# Shaping a nanobody against a bacterial sensory transduction regulator

The target is a protein from Halobacteriales annotated as a bacterial sensory transduction regulator, and the sequence used may be one domain of it.

Target sequence: MANEDAELGHDMLSDEARERLRIIARTAVGDSLRSVTYFTRTDFEQVYLRSDLERDADLSSFIGAEWQSFQLTQDTYGASELGDYQYTIRAFENGYLLRVTTDREGVFITTDGLTMTDVESCASALEETLENWREGNLGEPEDE

The binder is a nanobody of 112 residues.

Starting binder sequence: EVQLVESGGGLVQAGGSLRLSCVASGITISSKRMAWYRQPPGNERDWVATIVGDRTKYADSVKGRFTVSRDNAKNTLYLQMNSLEPEDTATYYCWDFANEIWGQGTLVTVSS

This is the structural model for those sequences.
């Protein structure tokens, strides 16, 4: 059966949660911010898109790729000496993507420019936000 | 309890200047990442400026006209607004990044 609910992502977050993600990203990277997208294994919501840009029609496909990349990274490096996963940066001709992912959900932002100081503060704040949401209603502790 | 209290808003004619203050209590703001946001009537909050340590960033719409600074001895963040335009009319908020706390806001109205 085809999934007629492909558009459910736009109502995943409360107004307060959307604003929190937007504020974290905008305070960190300013007008370089292009977009902010929250996602789970099955759905997504773009909570910010800079006014000079148009929503990418391939967004659901990009999110699928982000989950595959995260899973491959965990399968490959999960026991490595580098320690636990923290965040992913992707660099492209026209910008950057910063992604923070847990085993259930994630946020990625896209930017025109990105400094490591901005990455560290933004990623830390996003990770803390996702962890608080996880503790409130979602899951088991990581350490069983 | 952490609180941020903005002041200094008011009615000003286009081309005028205002200085907003954000007094912090319950935290020390020196070196911390702090921001100014504004909310025009009927619109969402929009980013104005960020200060962290000695570095500042500004929205393109306010560059050259607005300056963010802080006075560590008074635990106060400032926004100096020059060459004000009617489009600058908004409620202005300060934001503490680490604690994720807003002030109550101060209204700036710029008349033509």
């Amino acid at each position: 059966m085809a999934n007629e609910d492909a558009e459910l992502g736009h109502d995943m977050l409360s107004d307060e949660a959307r604003e929190r993600l937007r504020i974290i990203a905008r305070t960190a990277v300013g007008d370089s911010l292009r977009s902010v997208t929250y996602f789970t294994r099955t759905d997504f919501e773009q909570v910010y898109l800079r006014s000079d840009l148009e929503r990418d029609a391939d967004l659901s496909s990009f999110i699928g790729a982000e989950w595959q990349s995260f899973q491959l990274t965990q399968d490959t490096y999960g026991a490595s000496e580098l320690g636990d996963y923290q965040y992913t940066i992707r660099a492209f001709e026209n910008g950057y993507l910063l992604r923070v992912t847990t085993d259930r959900e994630g946020v990625f932002i896209t930017t025109d420019g990105l400094t490591m100081t901005d990455v560290e503060s933004c990623a830390s704040a996003l990770e803390e936000t996702l962890e608080n949401w996880r503790e409130g209603n979602l899951g088991e502790p990581e350490d069983e | 309890e952490v609180q941020l209290v903005e002041s200094g808003g008011g009615l000003v004619q286009a081309g005028g200047s205002l200085r907003l203050s954000c007094v912090a209590s319950g935290i020390t703001i020196s070196s911390k990442r702090m921001a100014w946001y504004r909310q025009p009537p009927g619109n969402e909050r929009d980013w104005v400026a960020t200060i962290v340590g000695d570095r500042t960033k500004y929205a393109d719409s306010v560059k050259g006209r607005f300056t963010v600074s802080r006075d560590n001895a008074k635990n106060t963040l400032y926004l100096q607004m020059n060459s004000l335009e009617p489009e600058d009319t908004a409620t202005y908020y300060c934001w503490d990044f680490a604690n994720e706390i807003w002030g109550q806001g101060t209204l700036v109205t710029v008349s033509s």

Numbering runs sequentially along each chain and follows no antibody scheme. All structures and binding changes here are computed predictions, not observations.

The target's site comprises helical residues from Glu19 to Val29, the adjoining loop residues Gly30 and Asp31, and a second helical stretch from Thr117 to Thr129. Nonpolar side chains such as Ile23, Ile24 and Ala125 lie among charged ones such as Arg20, Asp118 and Glu128. The binder meets this surface with its framework and its complementarity-determining regions (CDRs).

Each variant is made from, and compared with, the best design so far, called the template. Edits always refer to the binder.

## 1. Position 100

For binding to the target, p.Glu100Gln is predicted to be beneficial. In CDR3, Glu100 forms a salt bridge with the target's Arg20. Glutamine hydrogen-bonds to that arginine instead and packs against both it and the target's Ile24. Elsewhere, the binder's Asp46 loses its salt bridge to the target's Arg26.

A neutral amide is cheaper to withdraw from water than a carboxylate, which may suit a position so near a nonpolar side chain. This variant becomes the template.

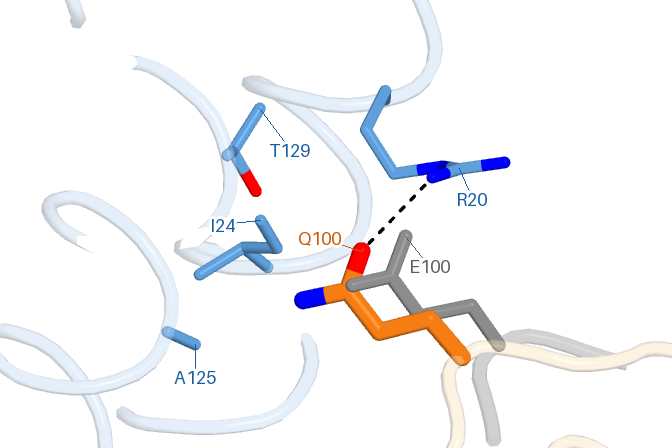
The p.Glu100Gln edit near the target's Arg20 and Ile24, with the old side chain gray, the new one orange and target residues blue. Only one of the repeated predictions is pictured each time, with dashes for its possible hydrogen bonds; only those that persist from model to model count as bonds in the text.

## 2. Positions 33, 50 and 97

Per the model, binding after p.Arg33Asn, p.Thr50Val and p.Phe97Tyr moves sharply downward, and no reliable pose emerges. In the template, Arg33 of CDR1 rests on the target's Thr27, pairs with Asp118 and hydrogen-bonds to Ser121. Thr50 of CDR2 hydrogen-bonds to the backbone of the target's Thr27, while Phe97 of CDR3 lies against its Ile24, Thr27, Ser121 and Ala125.

Asparagine lacks arginine's reach and charge, valine lacks threonine's hydroxyl, and tyrosine adds a polar group at a packing position. Any of these could be responsible. The template is unchanged.

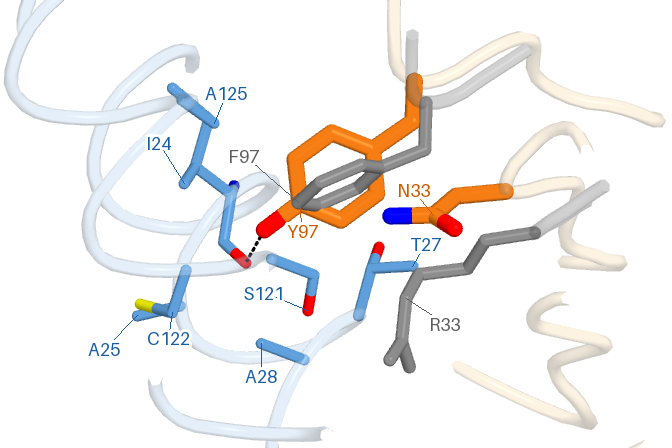
The p.Phe97Tyr and p.Arg33Asn edits, with the target's Ile24, Thr27, Ser121 and Ala125.

## 3. Positions 35, 50 and 58

Once p.Ala35Ser, p.Thr50Pro and p.Tyr58Phe are made, the binder is expected to grip far more loosely than the template. Its placement becomes too uncertain to assign contacts. In the template, Ala35 of CDR1 only grazes the target's Thr27, and Tyr58 of CDR2 grazes its Asp31.

Proline is the likeliest suspect, since it removes Thr50's hydroxyl and can distort a strand, but its effect is not isolated. The edits are dropped.

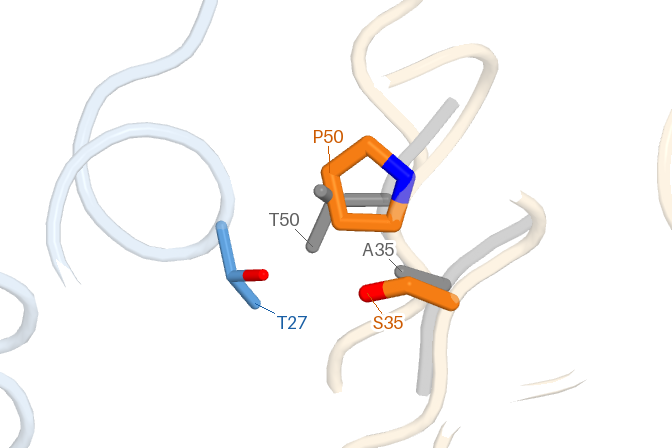
The p.Thr50Pro and p.Ala35Ser edits, with the target's Thr27.

## 4. Positions 35, 57, 58 and 97

The variant carrying p.Ala35Gly, p.Lys57Gly, p.Tyr58His and p.Phe97Trp engages the modelled target far less strongly than the template and has no trustworthy pose. Glycine cannot reproduce the bonds that Lys57, in CDR2, makes with the target's Asp118 and the backbone of Ala28.

The glycines may also loosen the fold, and tryptophan may be too bulky for the space Phe97 fills between the helices. These possibilities cannot be separated, and the template stands.

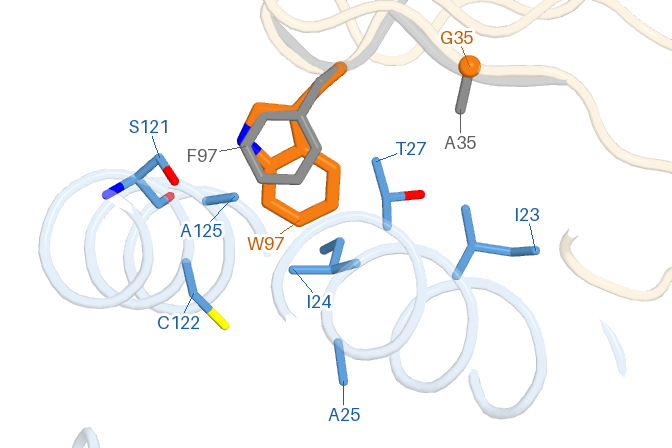
The p.Phe97Trp and p.Ala35Gly edits laid onto the template's pose, with the target's Ile24, Thr27, Ser121 and Ala125.

## 5. Positions 33, 57 and 100

With p.Arg33Met, p.Lys57Arg and p.Gln100Asn, predicted binding goes down steeply. Met33 packs against the target's Thr27 and Ser121 but makes none of arginine's polar bonds. Arg57 keeps the salt bridge to the target's Asp118 and now contacts Val29. The shorter Asn100 still touches the target's Arg20, but loses its hydrogen bond and its contact with Ile24.

The pose shifts, and the binder's Glu44 parts from the target's Arg22. Packing alone seems a poor replacement for the lost polar bonds. None of the edits is kept.

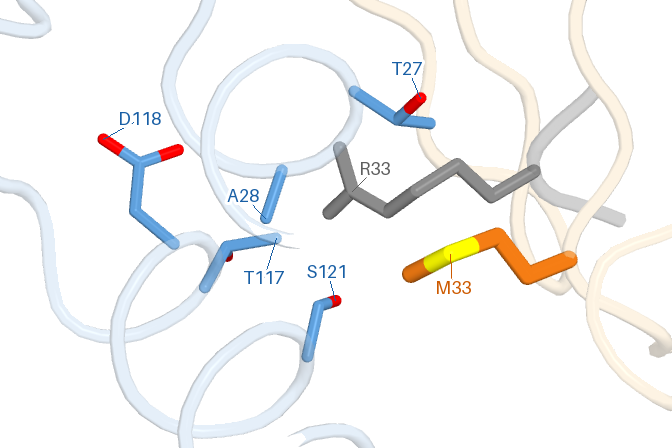
The p.Arg33Met edit, with the target's Thr27, Asp118 and Ser121.

## 6. Positions 52, 57 and 58

Together, p.Val52Phe, p.Lys57Asn and p.Tyr58Asp are computed to be beneficial. All lie in CDR2. Val52 has no stable contact, whereas the larger phenylalanine reaches the target's Thr117. Asn57 gives up lysine's bonds and merely brushes the target's Val29 and Gly30, and Asp58 stays at the fringe near its Asp31.

The binder's Arg45 gains a salt bridge to the target's Glu19, while Gln100 loses its hydrogen bond to the target's Arg20. The new packing and ion pair may outweigh the losses, though no single edit can be credited. This variant becomes the template.

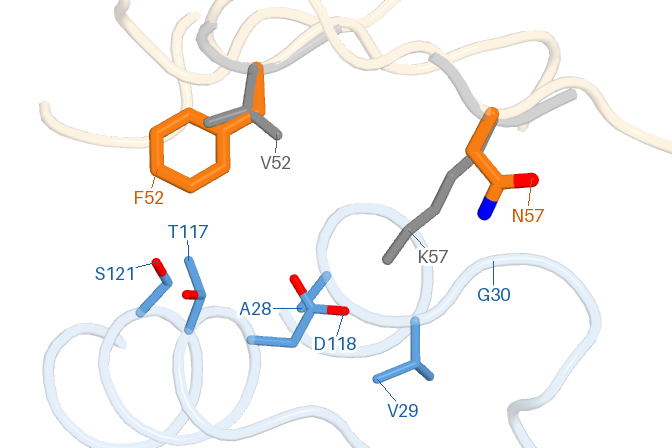
The p.Lys57Asn and p.Val52Phe edits, with the target's Val29, Gly30, Thr117 and Asp118.

## 7. Positions 57, 58, 98 and 100

Per the model, p.Asn57Lys, p.Asp58Tyr, p.Ala98Leu and p.Gln100Met move binding a long way downward. Lys57 regains its former bonds, and Tyr58 remains peripheral. In CDR3, Leu98 loses alanine's faint contact with the target's Glu128, while Met100 extends its packing to the target's Ala125.

Elsewhere, the binder's Arg45 and Arg55 lose their salt bridges to the target's Glu19 and Asp118, and its Trp95 leaves the target's Arg20. Local gains appear to be offset across the interface, so the template is retained.

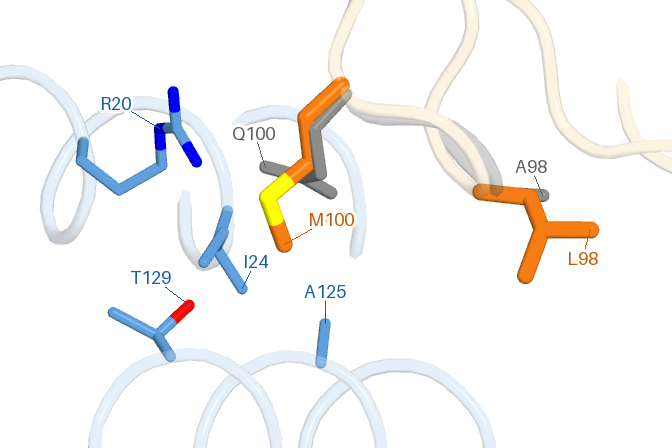
The p.Gln100Met and p.Ala98Leu edits, with the target's Arg20, Ile24, Ala125 and Thr129.

## 8. Position 55

Once p.Arg55Ser is made, the binder is predicted to grip about as tightly as the template. Arg55 in CDR2 forms a salt bridge with the target's Asp118, whereas serine makes no lasting contact.

The bridge seems to contribute little, perhaps because the binder's Arg33 already pairs with that aspartate. The template keeps Arg55.

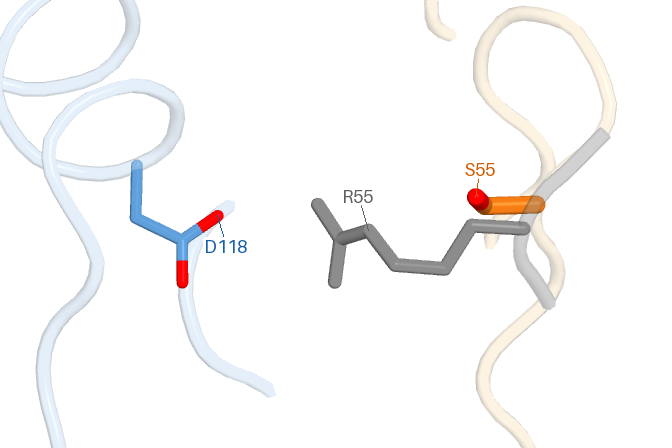
The p.Arg55Ser edit, with the target's Asp118.

## 9. Positions 33, 50, 55 and 59

In the prediction, the variant with p.Arg33Thr, p.Thr50Gly, p.Arg55Lys and p.Ala59Lys engages the target much less strongly than the template, without a dependable pose. Lys55 conserves a charge that appears dispensable, and Ala59 in CDR2 has only a glancing contact with the target's Asp31.

Suspicion therefore falls on positions 33 and 50, where threonine cannot pair with the target's Asp118 and glycine has no hydroxyl to offer its Thr27. This remains an inference. The template is unchanged.

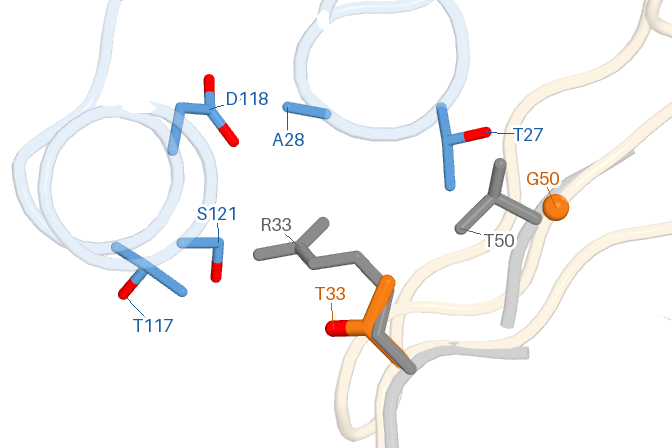
The p.Arg33Thr and p.Thr50Gly edits, with the target's Thr27, Asp118 and Ser121.

## 10. Positions 32, 54, 97 and 99

With p.Lys32His, p.Asp54Glu, p.Phe97Leu and p.Asn99Gly, computed binding goes up. Positions 32, 54 and 99, in CDR1, CDR2 and CDR3 respectively, make no persistent contact before or after. Leu97 packs against the same target residues as phenylalanine.

The binder's Arg33 now also hydrogen-bonds to the backbone of the target's Thr117 and packs against Ser121. Framework-adjacent Trp95 gains a hydrogen bond to the target's Thr27, while Arg55 loses its salt bridge. The smaller leucine may let its neighbours settle closer, although the other edits could act indirectly. All four pass into the new template.

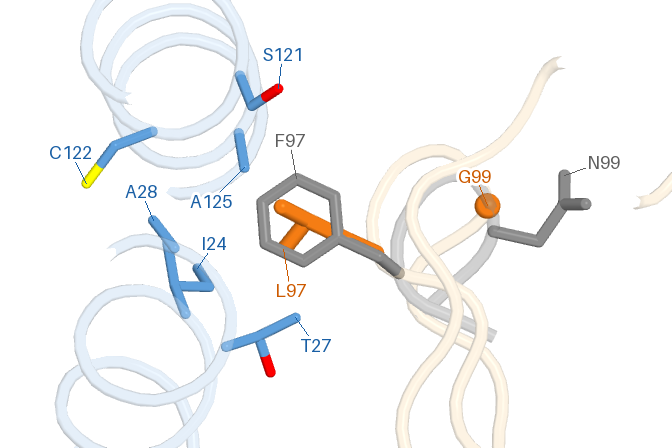
The p.Phe97Leu and p.Asn99Gly edits, with the target's Ile24, Thr27, Ser121 and Ala125.

## 11. Position 95

For binding to the target, p.Trp95Asn is predicted to be severely detrimental, leaving no credible pose. Trp95 in CDR3 covers the target's Arg20, Ile23 and Thr27 and hydrogen-bonds to the threonine.

Asparagine can form hydrogen bonds but has neither the reach nor the broad nonpolar face of the indole ring. Because the edit is made alone, it gives direct evidence that this position matters. Trp95 stays.

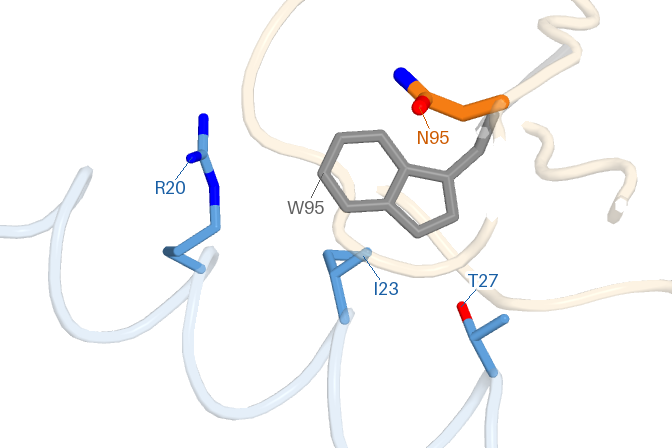
The p.Trp95Asn edit laid onto the template's pose, with the target's Arg20, Ile23 and Thr27.

## 12. Positions 33, 97 and 100

Per the model, binding after p.Arg33Met, p.Leu97Phe and p.Gln100Asn moves far downward, and the binder adopts a different pose. Met33 lies against the target's Ile24, Thr27 and Ala28 without polar bonds. Phe97 leaves the target's Thr27 and Ser121 and picks up Arg20.

In the template, Gln100 hydrogen-bonds to the target's Arg20, Thr129 and Ala125 backbone, whereas Asn100 meets its Glu128 and Asn132. As in variant 5, Met33 and Asn100 accompany a displaced binder, suggesting that the original residues help set its position. The edits are discarded.

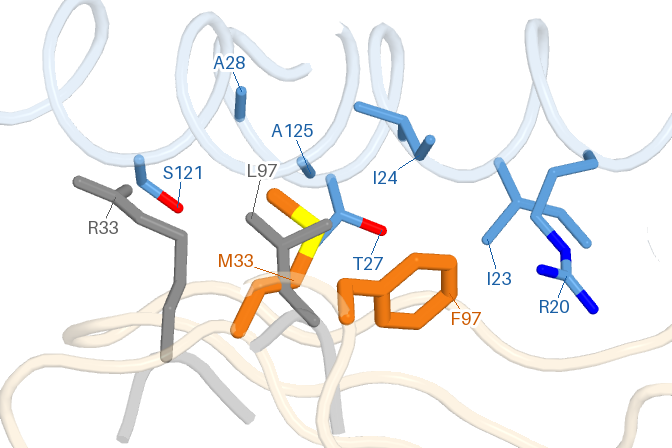
The p.Arg33Met and p.Leu97Phe edits, with the target's Arg20, Ile24, Thr27 and Ala125.

## 13. Position 52

Once p.Phe52Leu is made, the expected grip is about as tight as the template's. By now Phe52 only skims the target's Thr117 and Ser121, and leucine likewise skims Thr117. The binder's Arg33 adds contacts with the target's Ala28.

An aromatic ring seems unnecessary at this edge of the interface. The template keeps Phe52.

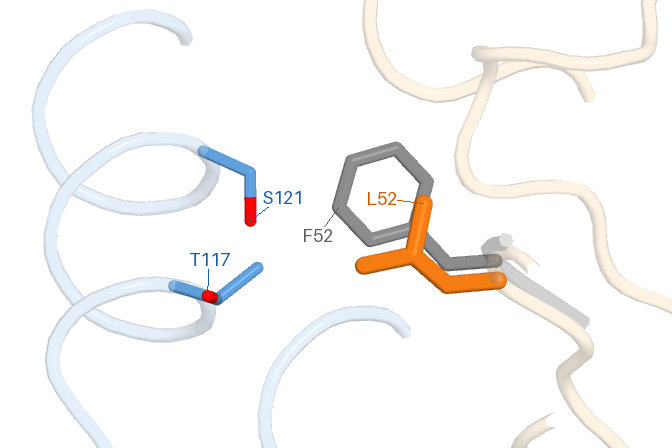
The p.Phe52Leu edit, with the target's Thr117 and Ser121.

## 14. Position 100

The p.Gln100Glu variant engages the modelled target less strongly than the template. Glutamate forms a salt bridge with the target's Arg20 and keeps the hydrogen bond to Thr129. However, it loses the bond to the Ala125 backbone and places a negative charge near Glu128. The binder's Arg55 regains its bridge to the target's Asp118.

Repulsion and the loss of the amide's hydrogen-bond donor plausibly outweigh these salt bridges. The result agrees with variant 1, and Gln100 stays.

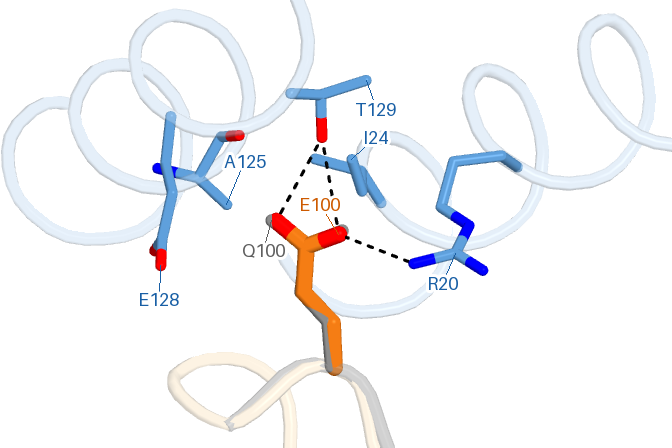
The p.Gln100Glu edit, with the target's Arg20, Ala125, Glu128 and Thr129.

## 15. Positions 33, 52 and 97

With p.Arg33Leu, p.Phe52Tyr and p.Leu97Arg, predicted binding goes down heavily. Leu33 keeps the packing against the target's Thr27 and Ser121 but none of the polar bonds, and Tyr52 rests on the target's Thr117. Arg97 abandons the target's Ile24 and Thr27, making only slight contact with Ser121, Ser124 and Ala125.

The binder's Trp95 and Glu44 also lose contacts. Removing a paired charge while putting another into a packing position probably mismatches both sites. The template stands.

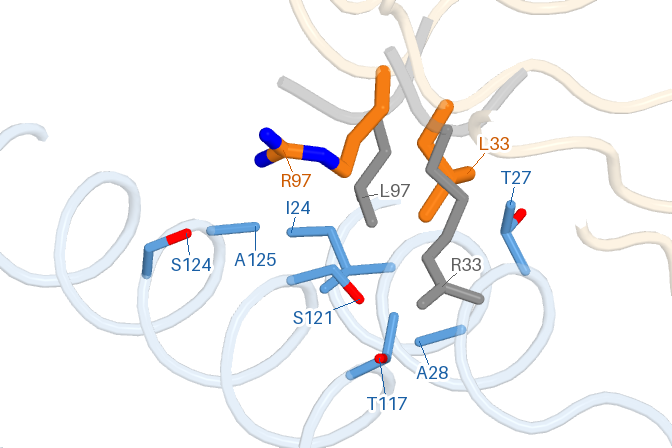
The p.Leu97Arg and p.Arg33Leu edits, with the target's Ile24, Thr27, Ser121 and Ala125.

## The resulting design

The best design overall is variant 10. It carries p.Lys32His, p.Val52Phe, p.Asp54Glu, p.Lys57Asn, p.Tyr58Asp, p.Phe97Leu, p.Asn99Gly and p.Glu100Gln. It is predicted to bind far better than the starting nanobody, with a confidently modelled interface.

Final binder sequence: EVQLVESGGGLVQAGGSLRLSCVASGITISSHRMAWYRQPPGNERDWVATIFGERTNDADSVKGRFTVSRDNAKNTLYLQMNSLEPEDTATYYCWDLAGQIWGQGTLVTVSS

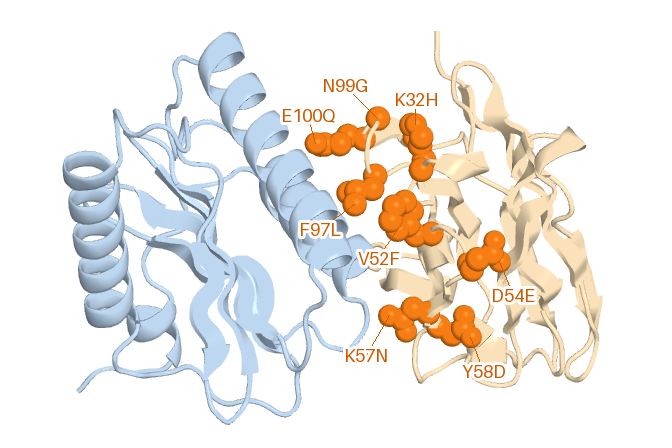
The final complex, with the target pale blue, the binder pale orange and side chains that differ from the start as orange spheres.

## What this target wants from a binder

The predictions favor nonpolar cover for the target's Ile23, Ile24 and Thr27. The binder supplies it through the broad ring of Trp95 and a moderately sized hydrophobic residue at 97, which is leucine in the best design. Framework Tyr37, Trp47 and Trp102 extend this surface, while Glu44 and Arg45 pair with the target's Arg22 and Glu19, though none of these framework residues is tested by an edit.

Around that core, the predictions favor neutral glutamine over glutamate at 100, arginine at 33 facing the target's Asp118 and Ser121, and threonine at 50 facing its Thr27 backbone. Every variant replacing Arg33 or Thr50 fares far worse, although always alongside other edits. Positions 52 and 55 are more tolerant.

The predictions argue against a small polar residue at 95, a negative charge at 100 and, less directly, added bulk or charge at 97. They also give little reason to pursue salt bridges for their own sake, since each improvement here comes with the loss of one.